How does an antibody grip a surface crowded with carboxylates? This site on an enamine/imine deaminase from Halobacteria is largely helical and rich in aspartate and glutamate, whose charges are costly to strip of water.

Target sequence: MEPVTTDDAPSFTDLYSLPIGQGMIHGETLHAVQLAGDPETGEIVGDTMSEQTEQTLDNIEATLEAGGSSFDDVIKVTVYVTDLDSFDAFNDVYEQYVSEPYPVRCVVEVSNLAATAMVEVAVEAAV

Starting antibody Fv: VH: EVQLVQSGAEVKKPGSSVKVSCKASGGTFRKYYISWVRQAPGQGLEWMGVIDLLRDITNYAQKFQGRVTITADESTSTAYMELSSLRSEDTAVYYCARRRHNRSESISWGQGTLVTVSS VL: NFMLTQPHSVSESPGKTVTISCTRSSGSIGDYYVQWYQQRPGSAPTTVIYENNKRPSGVPDRFSGSIDSSSNSASLTISGLKTEDEADYYCQSFGSSTRAMVFGGGTKLTVL

Folding the sequences together gives this model.
């Protein structure tokens, strides 16, 4: 297994000594999970779905690039939101990052995410 | 505090180009978006495009695609907007506006640059 | 791909309260930040509200911003109206990209 790290996304290991990696490659698949953390402080950026989605997907994109991948190589996207009423705003931002053929995707409403997060995204990408 | 100082007024002929500058003070230049917005006489505000200095991305309004170029020089903390193939309807005041990445901060406006296109 | 609709003009007497609306045509207003700008004749716009309801330093607390999900609109409220408040007011928001600004058509405020 090969860890992927970048300064262009938050590192909770470096910032807070938490047991949380940024990205991991196993075989031909890169796994990454992000929320709207500031790359320098780890604190959540923005208090609207559009702002948090943009930061989350920018963090995902930085992690993919550090692992030699891109959104064009993403196979599966898992989306956790605290309020499905904001899904259209998430999707409005999301479609700026993906192109055909689209990754498979699921969206799940959860009761809470860490801190003030409204969205968290996990991706699996080819490398 | 934050100041955006733009270049002076210009008078241009149809078919020529204009390049307006916007020098920023305060803050770390690379951590901002710089937008360009114009206002024709008696009209509202019209967004032209933006440079995202953190991500090195430019986006242009479709109306101006192909005629506008937005650039920046980090060493002088200056953004530029160039509009080509000028015509009389491009007569307007051109503004720069600055927005911060990743931190809550008010949007700052430059003083405006009048560009007059006349034969 | 959305519009922000403002009334063309509003008027009110000094000392009274005025509210200027900004209605979003698609997408939920609360999912995108809203700014308000004041522009006096011959001057550059200045920000009076950012991020829905925040005031820049130097803007009096009689200026306030709010969001109403039921009407899908934002509002700028000016209480204790003064003659120097006579200006054009623009709302602005974002769509699919927080890089691109979308402006309302503007509202002329007249203080009688």

Residues are numbered sequentially along each chain. Every structure and outcome here is computed, and no binding has been measured. Each trial mutates the best design so far, called the reference, and is judged against it.

Trial 1. Would the light T98L variant be predicted to bind better or worse than the reference?

Result: Far worse. Light T98, in CDR-L3, lies against target E51 and E54 and hydrogen-bonds to E54. Leucine cannot make that bond, which may explain the loss, but the variant has no reliable modelled placement.

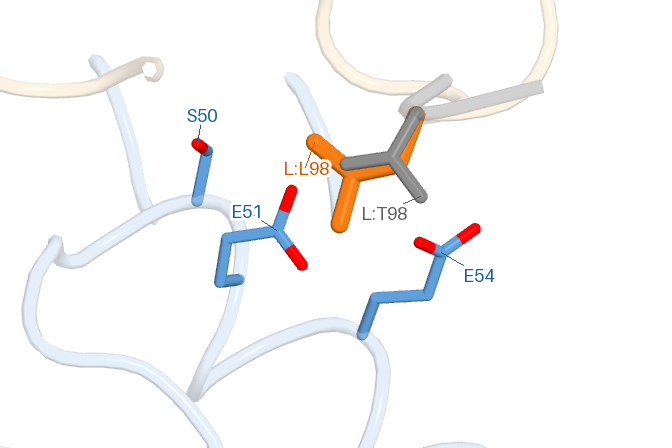
Light T98L on the reference pose, with the old side chain gray, the new one orange and target S50, E51 and E54 blue. Here and below, any dashes link polar atoms that lie close in one sampled model; the text goes by what most predictions agree on, which may be fewer bonds.

Trial 2. Is heavy H101R together with light T98L likely to harm binding?

Result: No, likely beneficial, and both are carried forward. Heavy H101, in CDR-H3, has no consistent partner, whereas arginine forms salt bridges with target E54 and D58 and hydrogen-bonds to Y97. Light L98 rests on target S50, E51 and E54. Elsewhere, heavy R55 switches from target D58 to E61, and heavy K31 loses target E40. Only H101R separates this variant from trial 1, so the rescue plausibly comes from its charge pairing.

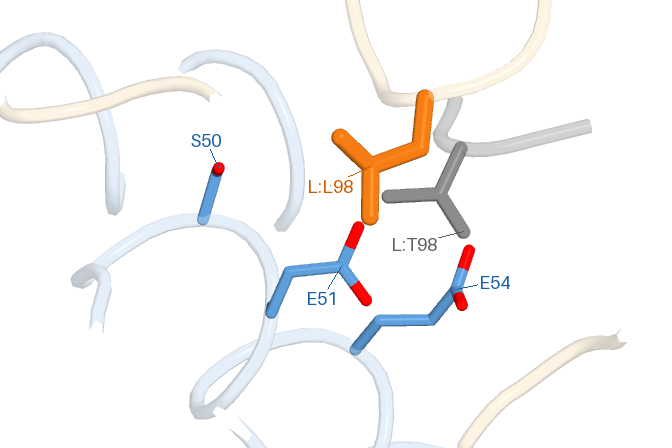
Light T98L beside target S50, E51 and E54.

Trial 3. Does light L98W with light R99K strengthen or weaken the modelled complex?

Result: Weakens it greatly. In the reference, light L98 meets target S50, E51 and E54, and light R99 hydrogen-bonds to target Q96. The variant cannot be placed with confidence. Tryptophan may be too bulky, but neither mutation is tested alone.

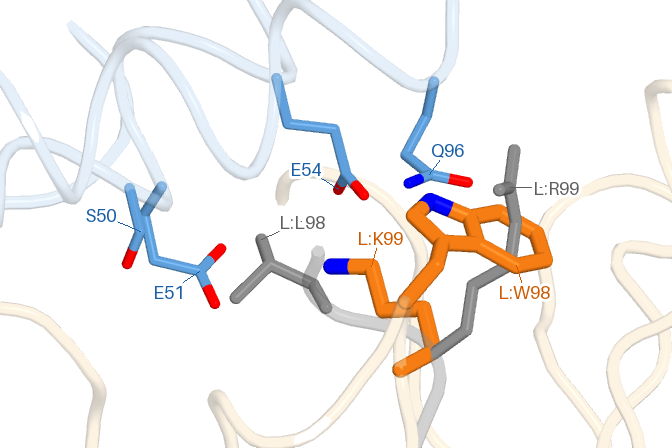
Light L98W and R99K on the reference pose, with target S50, E51, E54 and Q96.

Trial 4. Does heavy N102V with light G30D give better predicted affinity than the reference has?

Result: No, much poorer affinity. Heavy N102 lies against target Q55 and hydrogen-bonds to D58, while light G30, in CDR-L1, grazes target T48. No dependable complex emerges. Valine's missing amide or the added negative charge could each be responsible.

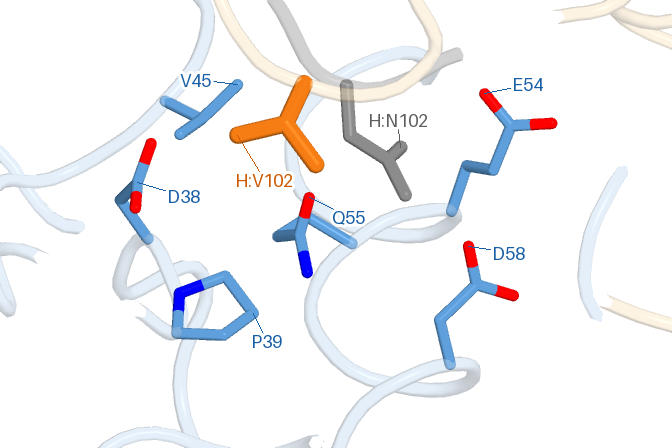
Heavy N102V near target V45, Q55 and D58.

Trial 5. Is the antibody expected to be a worse binder after heavy N102S?

Result: Yes, far worse, with no convincing binding mode. Serine is polar but may be too short to reproduce asparagine's contacts with target Q55 and D58.

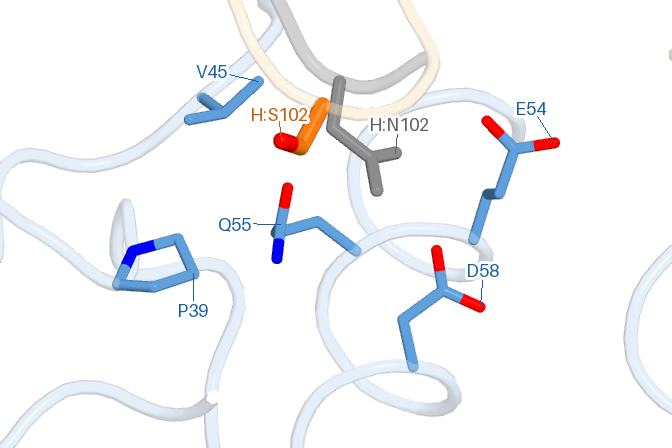
Heavy N102S near target E54, Q55 and D58.

Trial 6. Would the heavy N102H variant be predicted to bind better or worse than the reference?

Result: Worse. Histidine keeps both the contact with target Q55 and the hydrogen bond to D58. Farther away, light S97 loses target Q96, and light L98 trades target E51 for V93. These shifts do not clearly explain the decline.

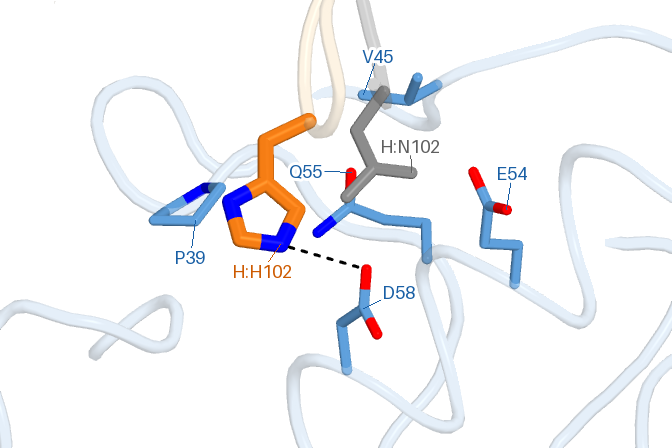
Heavy N102H near target E54, Q55 and D58.

Trial 7. Is heavy N102Y together with light G95N likely to harm binding?

Result: Yes, likely very harmful. The mutations enlarge both the heavy residue serving target Q55 and D58 and a CDR-L3 glycine that brushes target D92. The variant's placement is uncertain, and this trial cannot divide the blame.

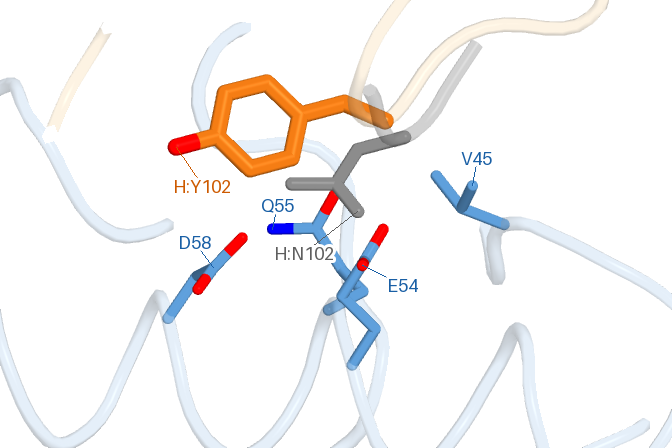
Heavy N102Y on the reference pose, with target V45, E54, Q55 and D58.

Trial 8. Does light R99L strengthen or weaken the modelled complex?

Result: Strengthens it, and the variant becomes the reference. Leucine gives up arginine's hydrogen bond to target Q96 but still leans on that residue, and neighbouring light L98 now reaches target V93. A compact nonpolar side chain may let CDR-L3 settle more snugly against this helix.

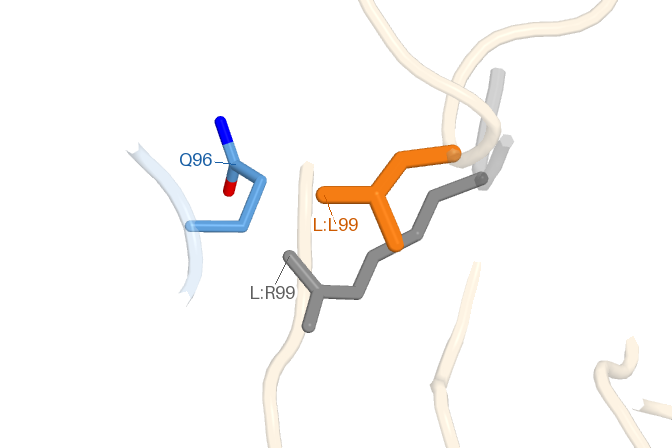
Light R99L beside target Q96.

Trial 9. Does light S97G give better predicted affinity than the reference has?

Result: Yes, better affinity, so the mutation stays. Serine presses against target Q96, whereas glycine only skims target D92, V93 and Q96. The contacts do not account for the gain, though extra backbone freedom might.

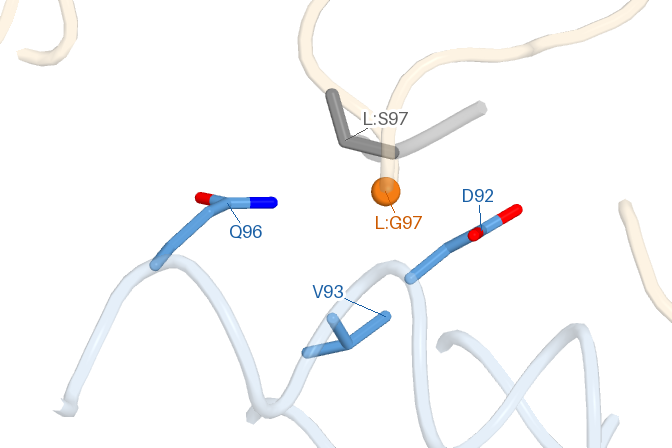
Light S97G near target D92, V93 and Q96.

Trial 10. Is the antibody expected to be a worse binder after heavy N102Y alone?

Result: No, about the same, and the reference stands. Tyrosine preserves the contact with target Q55 and the hydrogen bond to D58, and also rests against D58. This casts suspicion on light G95N in trial 7, although the reference has since changed.

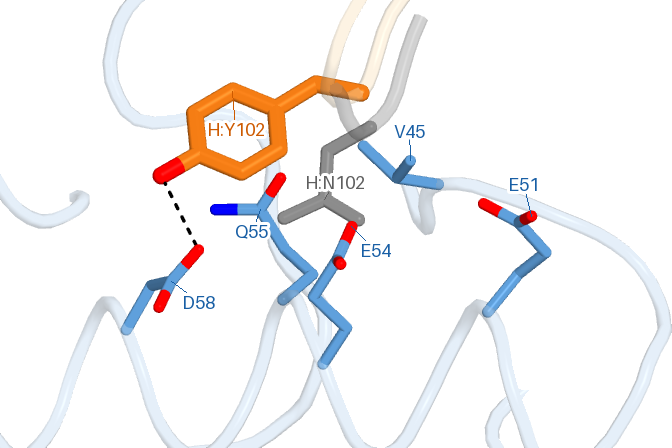
Heavy N102Y near target E51, Q55 and D58.

Trial 11. Would the light S96Q variant be predicted to bind better or worse than the reference?

Result: Neither; about the same, so serine remains. Both side chains make only glancing contact with target D92 and Q96, suggesting that this CDR-L3 position now contributes little.

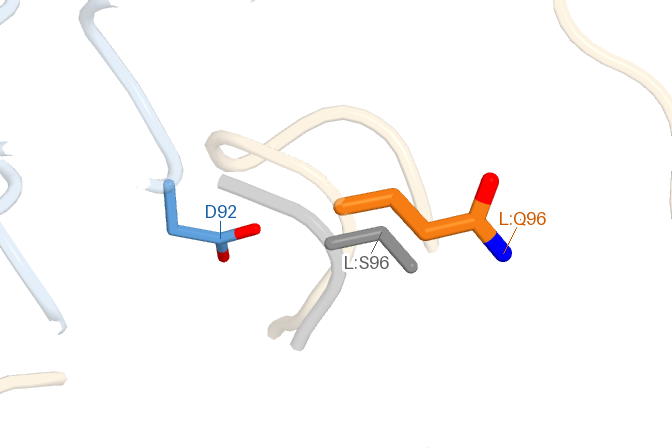
Light S96Q beside target D92.

Trial 12. Is heavy N102K likely to harm binding?

Result: Yes, likely harmful. Lysine lies along target Q55 and D58 without asparagine's hydrogen bond, and heavy R103 loses its salt bridge to target D38. Positive charge alone appears insufficient, even beside a carboxylate.

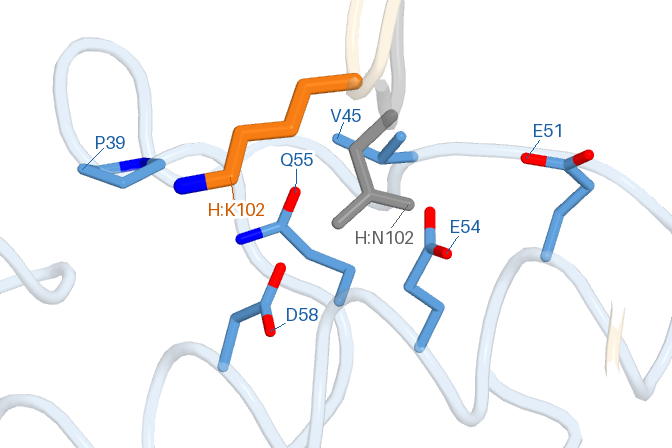
Heavy N102K near target E54, Q55 and D58.

Trial 13. Does heavy R101N strengthen or weaken the modelled complex?

Result: Weakens it severely, leaving no trustworthy pose. Arginine ties together target E54, D58 and Y97. Asparagine is neutral and presumably too short to span them.

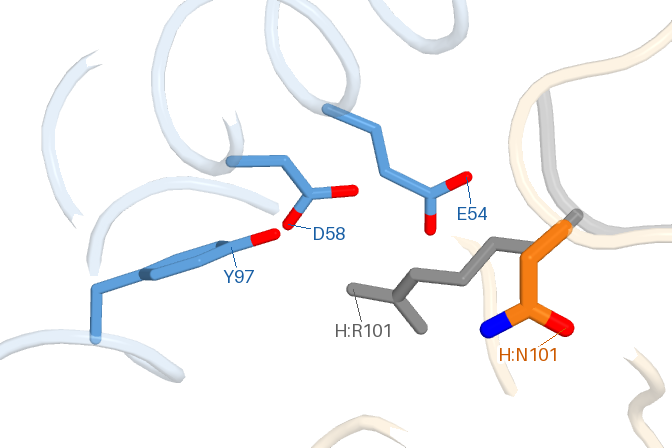
Heavy R101N on the reference pose, with target E54, D58 and Y97.

Trial 14. Does light L98G give better predicted affinity than the reference has?

Result: No, much poorer affinity. Leucine covers target S50, E51, E54 and V93, while glycine scarcely reaches S50. Light D31 also loses a backbone hydrogen bond to target S50. In this arrangement, the space apparently needs a side chain to fill it.

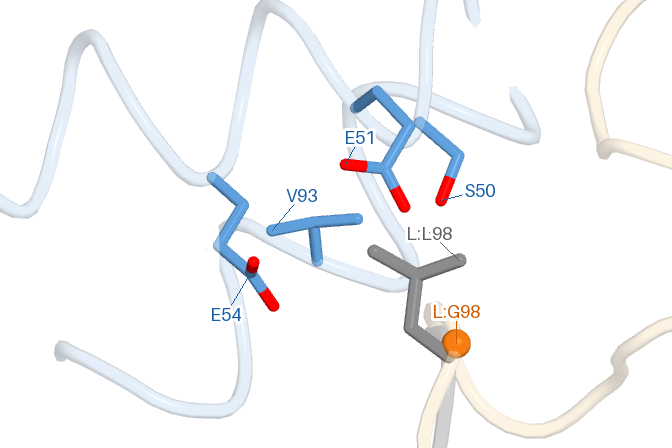
Light L98G beside target S50, E51, E54 and V93.

Trial 15. Is the antibody expected to be a worse binder after heavy N102H and heavy R103Y?

Result: No, about the same, and neither is kept. Histidine retains the hydrogen bond to target D58 and adds one to Q55, while tyrosine forfeits arginine's salt bridge with target D38 and finds no lasting partner. Gain and loss may cancel, but their separate effects here are unknown.

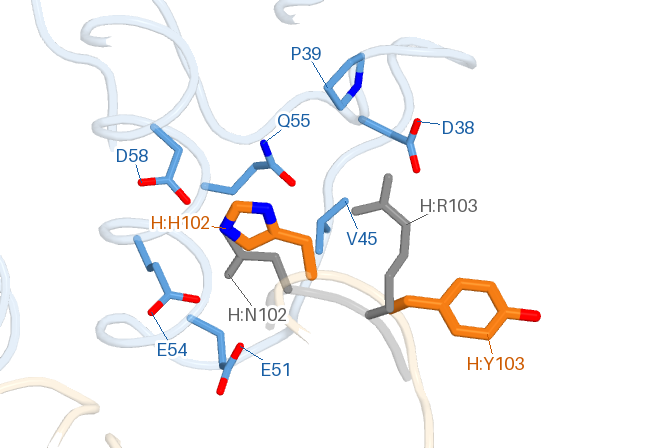
Heavy N102H and R103Y near target D38, Q55 and D58.

Trial 16. Would the variant with heavy R99Y and light G30F be predicted to bind better or worse than the reference?

Result: Worse. Tyrosine reduces a CDR-H3 salt bridge with target E51 to a faint contact, and phenylalanine merely grazes target D47, T48 and M118. The links from heavy R103 to target D38 and from light Y32 to target D92 also disappear. Lost polar pairing is a plausible cause, though neither mutation can be singled out.

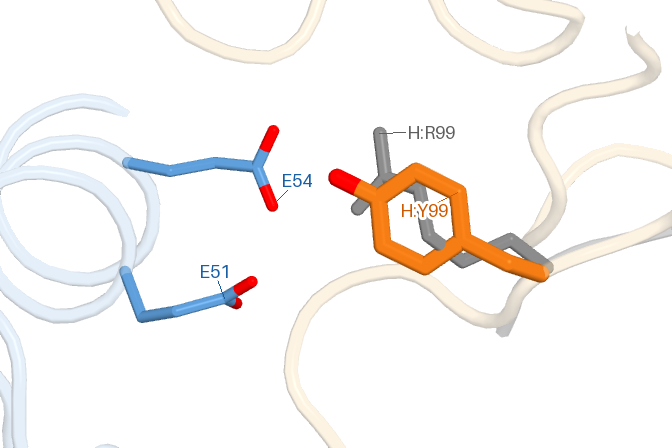
Heavy R99Y beside target E51 and E54.

The best design overall is that of trial 9, carrying heavy H101R and light S97G, T98L and R99L. It is predicted to bind far better than the start, with a confidently modelled interface.

Final sequence: VH: EVQLVQSGAEVKKPGSSVKVSCKASGGTFRKYYISWVRQAPGQGLEWMGVIDLLRDITNYAQKFQGRVTITADESTSTAYMELSSLRSEDTAVYYCARRRRNRSESISWGQGTLVTVSS VL: NFMLTQPHSVSESPGKTVTISCTRSSGSIGDYYVQWYQQRPGSAPTTVIYENNKRPSGVPDRFSGSIDSSSNSASLTISGLKTEDEADYYCQSFGSGLLAMVFGGGTKLTVL

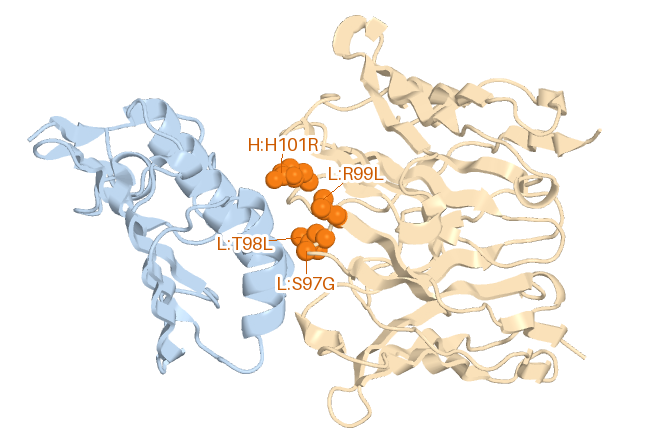
The final complex, with the target pale blue, the antibody pale orange and side chains that differ from the start as orange spheres.

For this target, the predictions favor CDR-H3 arginines placed to meet particular carboxylates: above all heavy R101 at target E54 and D58, supported by heavy R99 at target E51 and heavy R103 at target D38. Heavy position 102 does best with asparagine or tyrosine. Both hydrogen-bond to target D58, although histidine shows that this bond is no guarantee.

On the light chain, D31, Y32 and Y33 supply hydrogen bonds and packing around target D47, S50 and D92. The predictions favor glycine at light 97, leucine at light 99 and, provided heavy R101 is present, leucine at light 98. They disfavor shortening and neutralizing heavy R101, stripping the side chain from light 98, and putting serine or lysine at heavy 102.